Designing a minibinder against a WD repeat protein from Xenia

A site built largely from beta strands poses two chemical problems at once. Its exposed backbone groups need hydrogen-bond partners to replace water, while its side chains, here a mixture of greasy, aromatic and charged groups, need neighbours of suitable shape and polarity. The target was WD repeat-containing protein 90-like from Xenia sp. Carnegie-2017, possibly just one domain of it, and the binder was a 91-residue minibinder. All structures and effects on binding came from computation, so they are plausible estimates rather than measurements.

Target sequence: MADVVMYCGYGLRKLIQFYSLSQRKVFRTILLTQWASCLEISPKGHLIAVGTKDRLVKVIDYDKGSFQDFDMHCDSISHVTFSPTGDKLFSVGFSDVALWKVLI

Starting binder: GIREYDATIALRRRDGRVRRFSFLAPVRLSSRDRDTVSAQAPPLRDGAPPGPVTLLIPAAVLEAGPITLPIEDEDDDEVPARFEFRPRRRR

The predicted pose of the binder on its target:
Amino acid sequence: MADVVMYCGYGLRKLIQFYSLSQRKVFRTILLTQWASCLEISPKGHLIAVGTKDRLVKVIDYDKGSFQDFDMHCDSISHVTFSPTGDKLFSVGFSDVALWKVLI
Amino acid sequence: GIREYDATIALRRRDGRVRRFSFLAPVRLSSRDRDTVSAQAPPLRDGAPPGPVTLLIPAAVLEAGPITLPIEDEDDDEVPARFEFRPRRRR
Repeated sequence: MADVVMYCGYGLRKLIQFYSLSQRKVFRTILLTQWASCLEISPKGHLIAVGTKDRLVKVIDYDKGSFQDFDMHCDSISHVTFSPTGDKLFSVGFSDVALWKVLI
Repeated sequence: GIREYDATIALRRRDGRVRRFSFLAPVRLSSRDRDTVSAQAPPLRDGAPPGPVTLLIPAAVLEAGPITLPIEDEDDDEVPARFEFRPRRRR
């Protein structure tokens, strides 16, 4: 991923954009149902974790288009991080934390 | 692992005006030497991102110089955003 910047933000459209530095263009857009507030890429390199402003955490395989949702938080998500092997995801909400098993 | 960077964001609006913001950006290292940069752009007037913008960017690119991204706001306005990150020196 040395050529790619991924970005999202509160108040932007509900999406994540992948920008190629060498091509100087957005080449992939993932539509979301909620504003994304935090991102992290998996150590495996093909999964992206997304925390949202409305309690949802999503892990997306952006090559295959499959995903896994985690909806047990009570508040907006401030931080997501993968375990070193990528088999677990830690998510921090404003008032709670959760540890998830990544199944994809 | 968090490192602090001095960050500057320059946003060009449709009317040709440029807004610049400087702030302290904590950069969180990922579990695989990838850096995550959380940069908050404060609310601007109409057509600007009203809240934080999160970037996942390779560490080498983060420090190589400014990057410009076609950020879109809620009203579908494209606002080119130029980001520059400089590591803070500490003693």

In the starting model, the binder's fourth strand paired with the target backbone to backbone, joining Pro52, Thr54 and Leu56 to target Tyr10, Cys8 and Met6, respectively. On the binder's fifth strand, Leu69 rested against target Val5, Tyr7 and Tyr19. Farther along, binder Glu72 and Asp76 formed salt bridges with target Arg13.

At each step, a script made substitutions in the best design so far, called the current lead, and the variant was compared with that lead. All substitutions below are in the binder, and target residues are labelled as such.

Step 1, p.Leu55Met/p.Ala60Glu/p.Ile67Leu, gave a better predicted binder. Met55 lay against target Tyr7 as leucine had, loop position 60 still had no lasting partner, and Leu67 only grazed target Val5 and Leu21, like isoleucine before it. Elsewhere, Ile9 and the Pro42 backbone gained contacts with target Tyr10, and Thr54 met target Cys38, while Ile57 left target Val5. The fit may have shifted subtly, but no single substitution could be credited. All three were carried forward in the new current lead.

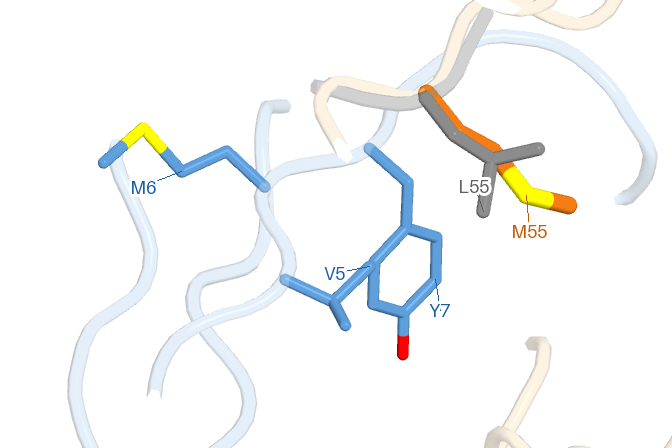
The p.Leu55Met substitution beside target Val5, Met6 and Tyr7, with the old side chain gray, the new one orange and target residues blue. Here and below, any dashes link polar atoms that lie close in one sampled model; the text goes by what most predictions agree on, which may be fewer bonds.

In step 2, p.Leu69Phe underperformed in silico. Phenylalanine touched the same target residues as leucine, Val5, Tyr7 and Tyr19, but binder Ile9, Ala41 and Pro42 lost their contacts with target Tyr10. A rigid ring may have fitted this patch less comfortably than leucine, even though both are hydrophobic.

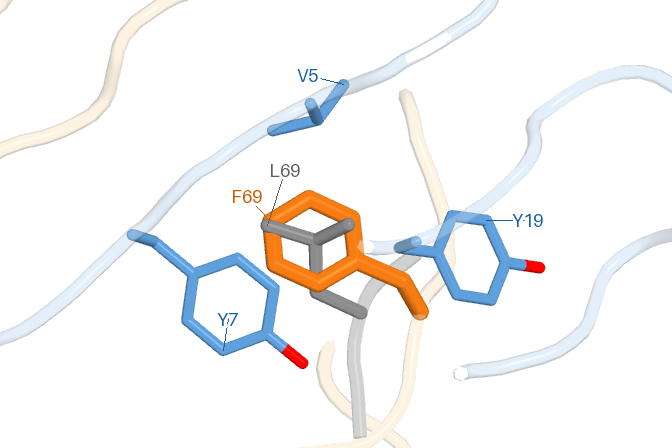
The p.Leu69Phe substitution with target Val5, Tyr7 and Tyr19.

Step 3 combined p.Arg28Lys/p.Arg34Glu/p.Leu69Arg and produced a far poorer predicted binder. In the current lead, Arg28 hydrogen-bonded to target His79 and Arg34 to the backbone of target Val4. The variant could not be placed reliably, so its contacts were unknown. Putting a charge into Leu69's hydrophobic seat was a plausible cost, though inseparable from the other changes.

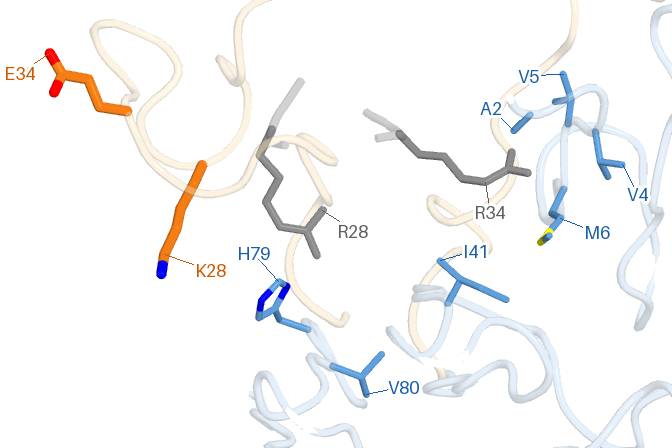
The p.Arg28Lys/p.Arg34Glu substitutions, laid onto the earlier design's pose, near target Val4, Ile41 and His79.

With p.Ile9Phe/p.Ser31Val/p.Glu72Trp, step 4 underperformed badly in silico. Phe9 lost isoleucine's contact with target Tyr10, and Val31 lost serine's faint touch on target Pro43. Trp72 lay against target Arg13 and Gln17, whereas glutamate had only skimmed that region. Meanwhile, the backbone hydrogen bonds from Pro42 and Pro52 to target Tyr10 disappeared. The added aromatic surface perhaps came at the expense of backbone pairing.

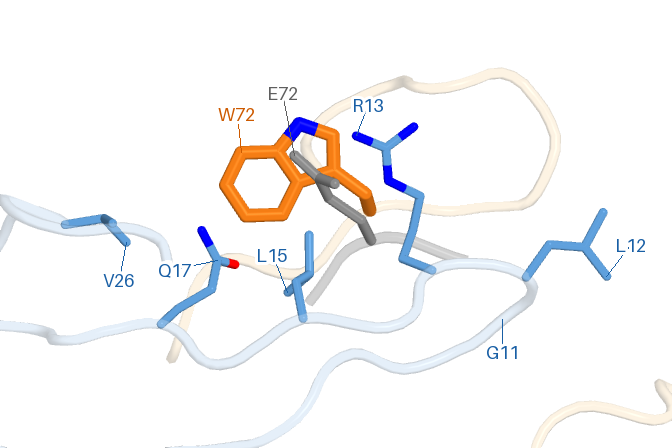
The p.Glu72Trp substitution among target Leu12, Arg13, Leu15 and Gln17.

Step 5, p.Gly51Phe, left predicted binding about the same. Glycine, on the fourth strand, had no regular partner, and the new ring merely brushed target Gly11. Glu72 gained a salt bridge to target Arg13 while contacts with target Tyr10 and His79 were lost, possibly an even trade. The substitution was not kept.

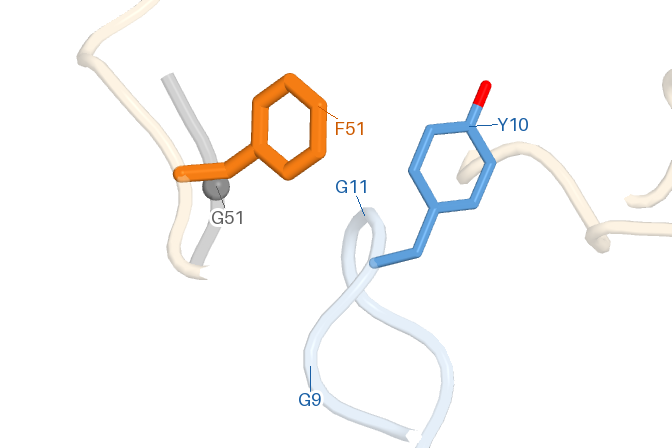
The p.Gly51Phe substitution near target Gly9, Tyr10 and Gly11.

In step 6, p.Ile9Val performed on a par with the current lead in silico and was not adopted. Valine, one carbon smaller, no longer reached target Tyr10 from the first strand, while Ser30 gained a hydrogen bond to target Glu40. The isoleucine contact therefore seemed dispensable, or at least easily offset.

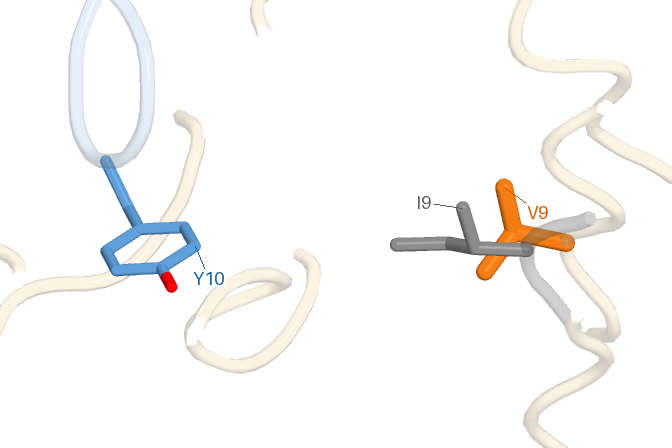
The p.Ile9Val substitution with target Tyr10.

Step 7 introduced p.Ala41Gln, which made a poorer predicted binder. Alanine's methyl group, on the third strand, had nestled against target Tyr10, whereas glutamine hardly touched it. Binder Ile9, Pro42 and Leu44 also lost their hold on that tyrosine. A longer, polar side chain probably suited this close approach less well.

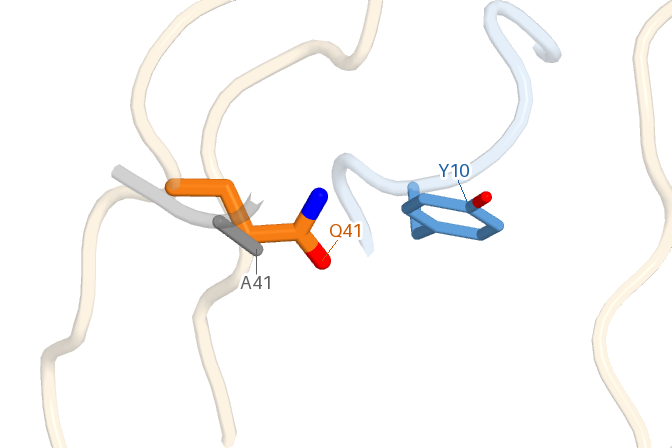
The p.Ala41Gln substitution beside target Tyr10.

The step 8 variant, p.Pro52Ala/p.Glu60Tyr/p.Leu69Met, underperformed in silico. Pro52 had paired with the backbone of target Tyr10 and leaned on target Trp35, and alanine did neither. Tyr60 added a hydrogen bond to the backbone of target Ala2, while Met69 kept leucine's partners. Losing proline's rigidity may have loosened the strand, although that change was not tested alone.

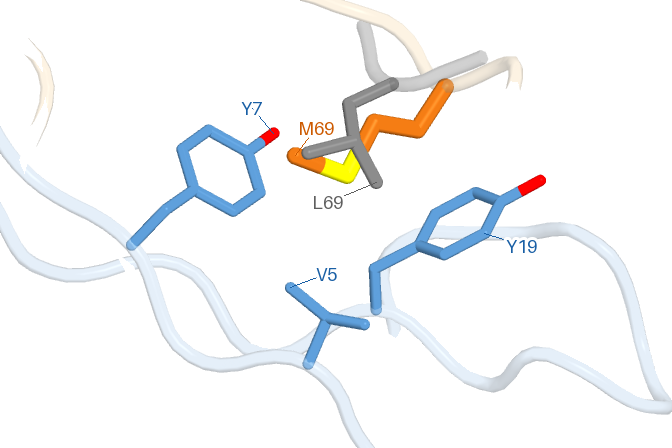
The p.Leu69Met substitution with target Val5, Tyr7 and Tyr19.

Step 9, p.Phe21Trp/p.Asp33Glu/p.Glu60Gln, yielded a poorer predicted binder. Position 21 lost a glancing contact with target Tyr10, position 33 stayed unengaged, and Gln60 just reached target Ala2. Elsewhere, Arg34 lost its bond to target Val4. With all three positions so marginal to the interface, their own contacts did not explain the result.

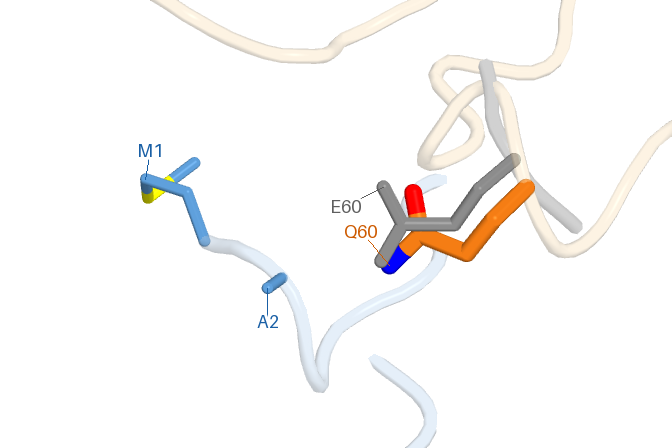
The p.Glu60Gln substitution near target Met1 and Ala2.

In step 10, p.Pro42Asn alone made a far poorer predicted binder. The backbone of this loop proline had hydrogen-bonded to target Tyr10, but asparagine found no stable partner. Ile9 and Ala41 also left that tyrosine, and Gly51 now paired with its backbone. Because proline restricts backbone rotation, it may have held the loop in a useful shape.

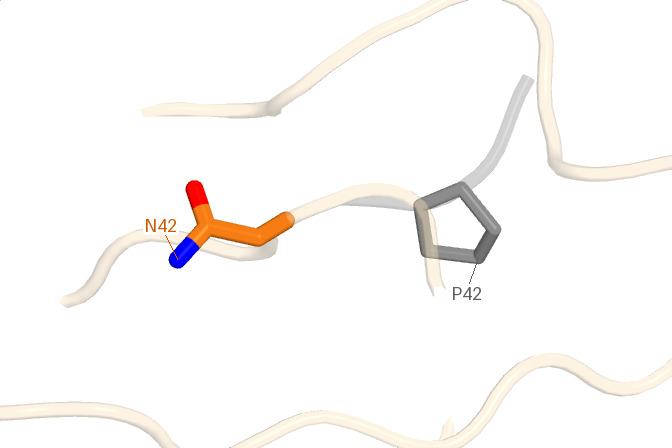
The p.Pro42Asn substitution, with the old binder laid onto the new pose and no target residue near enough to draw.

Step 11, p.Asp73Ser, made no clear difference in silico, and the current lead stayed. On the fifth strand, aspartate had only grazed target Gly11, and serine only grazed target Arg13. The Ile9 and Pro42 contacts with target Tyr10 vanished here too, a warning that their loss alone could not account for the earlier setbacks.

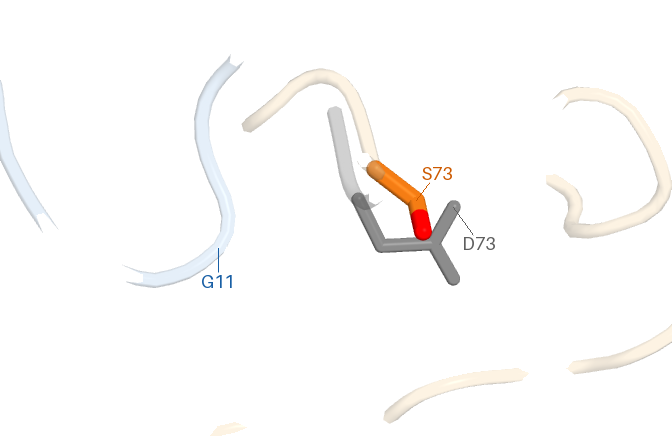
The p.Asp73Ser substitution near target Gly11.

At step 12, p.Arg34Gln/p.Pro52Ile/p.Glu60Leu underperformed in silico. Gln34 gave up arginine's hydrogen bond to target Val4 and scarcely reached target Ile41. Ile52 preserved backbone pairing with target Tyr10 but lost the contact with target Trp35, and position 60 remained free. Either loss could have mattered; proline rings often stack favorably on tryptophan.

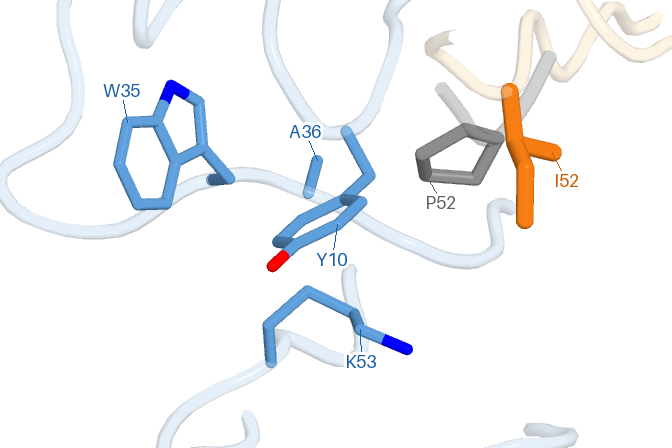
The p.Pro52Ile substitution with target Tyr10, Trp35, Ala36 and Lys53.

Step 13 brought p.Ser31Asn/p.Pro58Gln/p.Glu72Ser and a far poorer predicted binder. Pro58, on the fourth strand, had rested on target Ala2, while Ser31 and Glu72 made only light contacts. No trustworthy arrangement emerged for the variant. Removing a backbone constraint, or a negative charge near target Arg13, might have contributed, but the cause stayed unresolved.

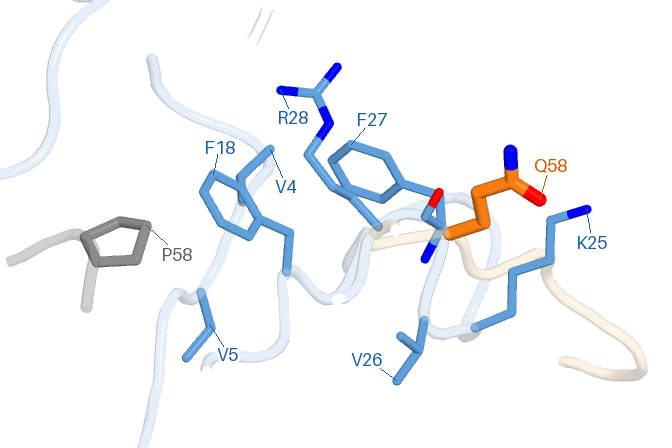
The p.Pro58Gln substitution, laid onto the earlier design's pose, with target residues including Val4, Val5, Phe18 and Val26.

In step 14, p.Arg34Tyr outperformed the current lead in silico. Tyrosine, on the third strand, retained arginine's hydrogen bond to the backbone of target Val4 and also settled against target Ala2, Val4, Met6 and Ile41. Nearby, Ser30 bonded to target Glu40, Arg32 met target Lys44, and Thr36 bonded to the backbone of target Leu39, although Thr54 lost its bond to target Ser37. A hydroxyl-tipped ring apparently suited a greasy patch with an exposed backbone group better than a flexible, charged chain did. This variant became the current lead.

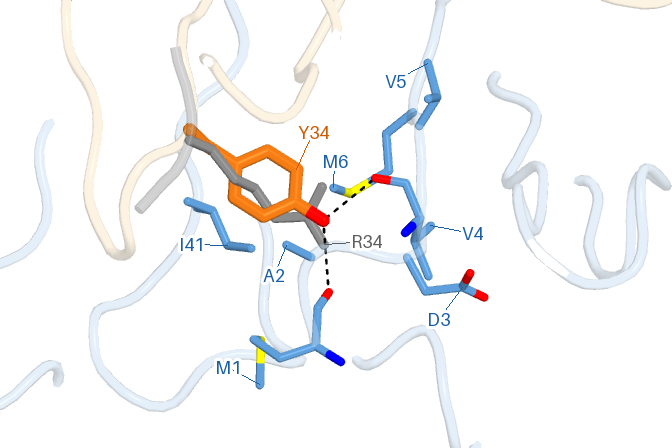
The p.Arg34Tyr substitution among target Ala2, Val4, Met6 and Ile41.

Step 15, p.Ala41Glu/p.Thr54Ser/p.Leu69Phe, underperformed by a wide margin in silico. Glu41 lost alanine's contact with target Tyr10. Ser54 still paired with the backbone of target Cys8 but, lacking threonine's methyl group, no longer pressed against target Ala36, Ser37 and Leu39. Phe69 kept target Tyr7 and Tyr19 but missed target Val5. Since p.Leu69Phe and a larger residue at 41 had each been unfavorable alone, several costs may have accumulated.

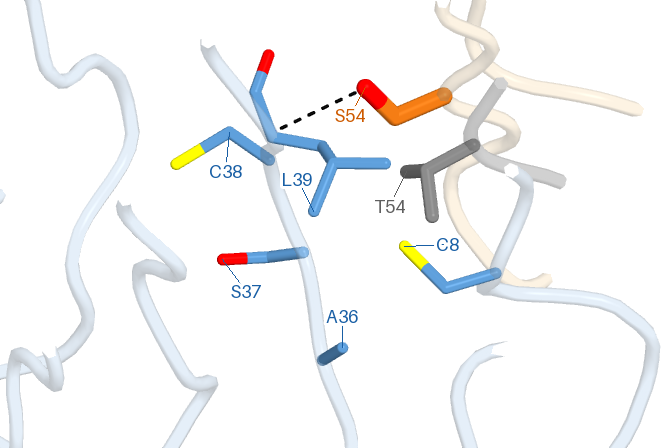
The p.Thr54Ser substitution with target Cys8, Ala36, Ser37 and Leu39.

For step 16, p.Arg28Ile/p.Arg32Asn/p.Leu67Met gave a poorer predicted binder. Arg32 had stretched from its loop along target Pro43, Lys44 and Gly45, hydrogen-bonding to the proline's backbone. The shorter asparagine touched only that proline and made no such bond. Positions 28 and 67 were peripheral before and after, making lost reach at 32 a reasonable but unproven explanation.

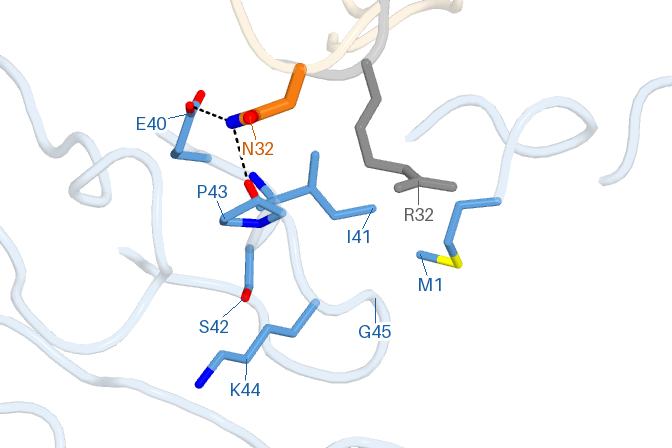
The p.Arg32Asn substitution beside target Pro43, Lys44 and Gly45.

Step 17, p.Arg32Ser/p.Tyr34Phe/p.Leu44Val, resulted in a far poorer predicted binder. Ser32 lost all of arginine's contacts, and Val44 lost leucine's loop contacts with target Tyr10, Gly11 and Leu12. Phe34 touched target Met1 in place of tyrosine's partners and made no hydrogen bond. This was consistent with a role for the hydroxyl, but the other substitutions prevented a clean test.

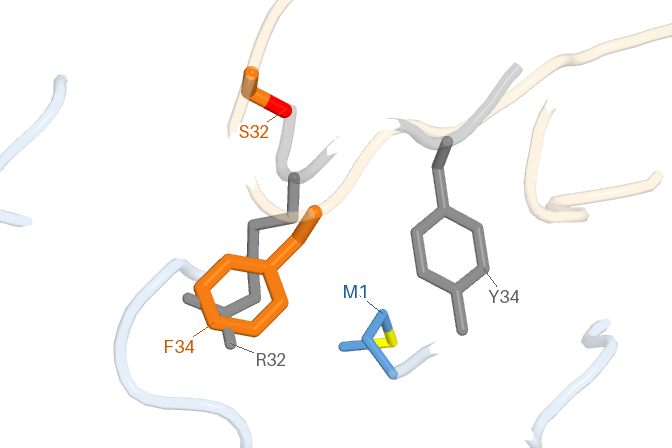
The p.Arg32Ser/p.Tyr34Phe substitutions near target Met1, with the old binder laid onto the new pose.

In step 18, p.Pro26Arg roughly matched the current lead in silico and was not retained. Neither residue at this second-strand position engaged the target steadily, which probably explained the tolerance for so different a side chain. Hydrogen bonds from Thr36 and Ser38 to the target backbone disappeared without an evident penalty.

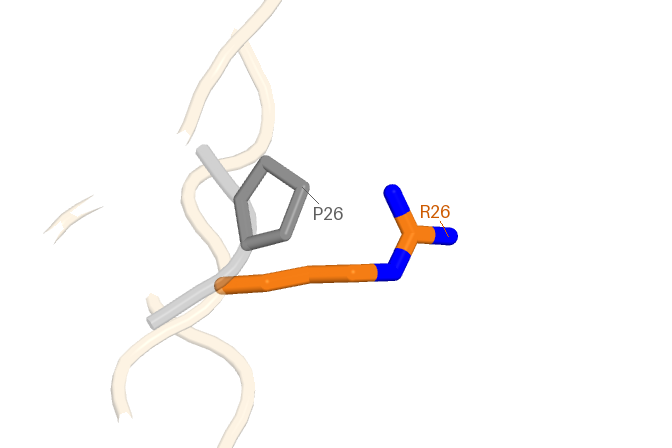
The p.Pro26Arg substitution, with no target residue close enough to show.

Step 19, p.Ile9Trp, underperformed in silico. Tryptophan lost isoleucine's contact with target Tyr10, Ser38 lost its bond to target Ser37, and Thr54 left target Ala36. Valine had given up the same tyrosine contact harmlessly in step 6, so the likelier problem was bulk disturbing the surrounding structure.

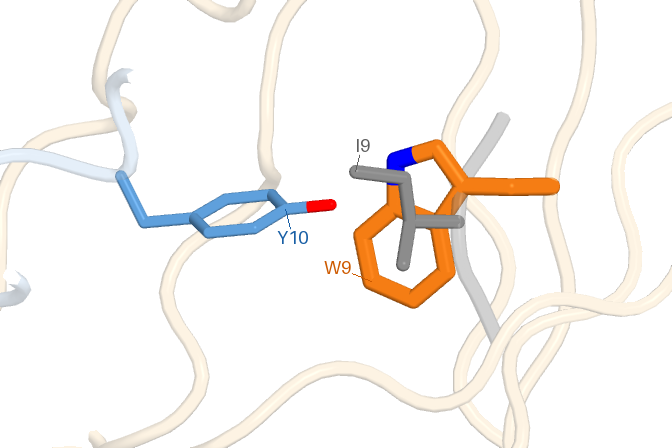
The p.Ile9Trp substitution with target Tyr10.

The best design overall came from step 14 and carried p.Arg34Tyr/p.Leu55Met/p.Ala60Glu/p.Ile67Leu. It was a far better predicted binder than the starting design, with a confidently modelled interface.

Final binder: GIREYDATIALRRRDGRVRRFSFLAPVRLSSRDYDTVSAQAPPLRDGAPPGPVTMLIPAEVLEAGPLTLPIEDEDDDEVPARFEFRPRRRR

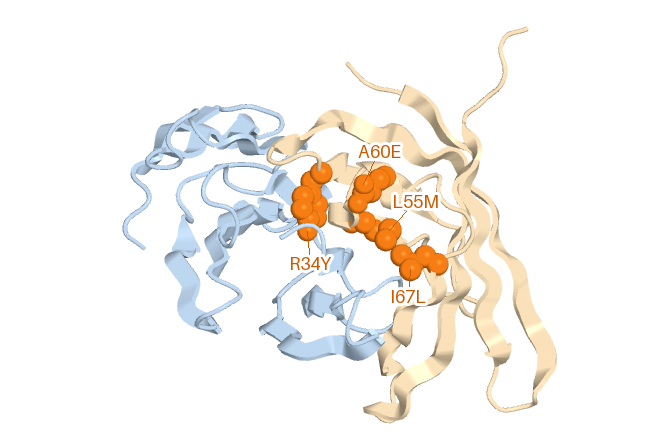
The whole final complex, with the target pale blue, the binder pale orange and the side chains that differ from the start as orange spheres.

For this target, the predictions favored backbone pairing surrounded by closely fitted side chains. Binder Thr54 and Leu56 paired with target Cys8 and Met6, and both also lay against target Leu39. Met55 and Leu69 covered target Tyr7, with Leu69 extending to target Val5 and Tyr19. The clearest single gain came from tyrosine at binder position 34, which offered both a ring for target Met6 and Ile41 and a hydrogen bond to target Val4.

Around target Tyr10, the predictions favored a small residue at binder position 41, proline at 42 and a modest aliphatic side chain at 9. Evidence for a long hydrogen-bond donor at 32, leucine at 44, proline at 52 and 58, and threonine at 54 was weaker, because those positions changed only in combinations. Acidic residues at 72 and 76 complemented target Arg13 in the final model, although the Glu72 salt bridge also appeared in poorer variants.

Binder positions 26, 51 and 73 each tolerated the one substitution tried. The changes to avoid, as far as the predictions went, were large rings at 9 or 69, long polar side chains at 41, loss of the proline at 42 and, more tentatively, a charge at 69 or shorter side chains at 32, 44 and 54.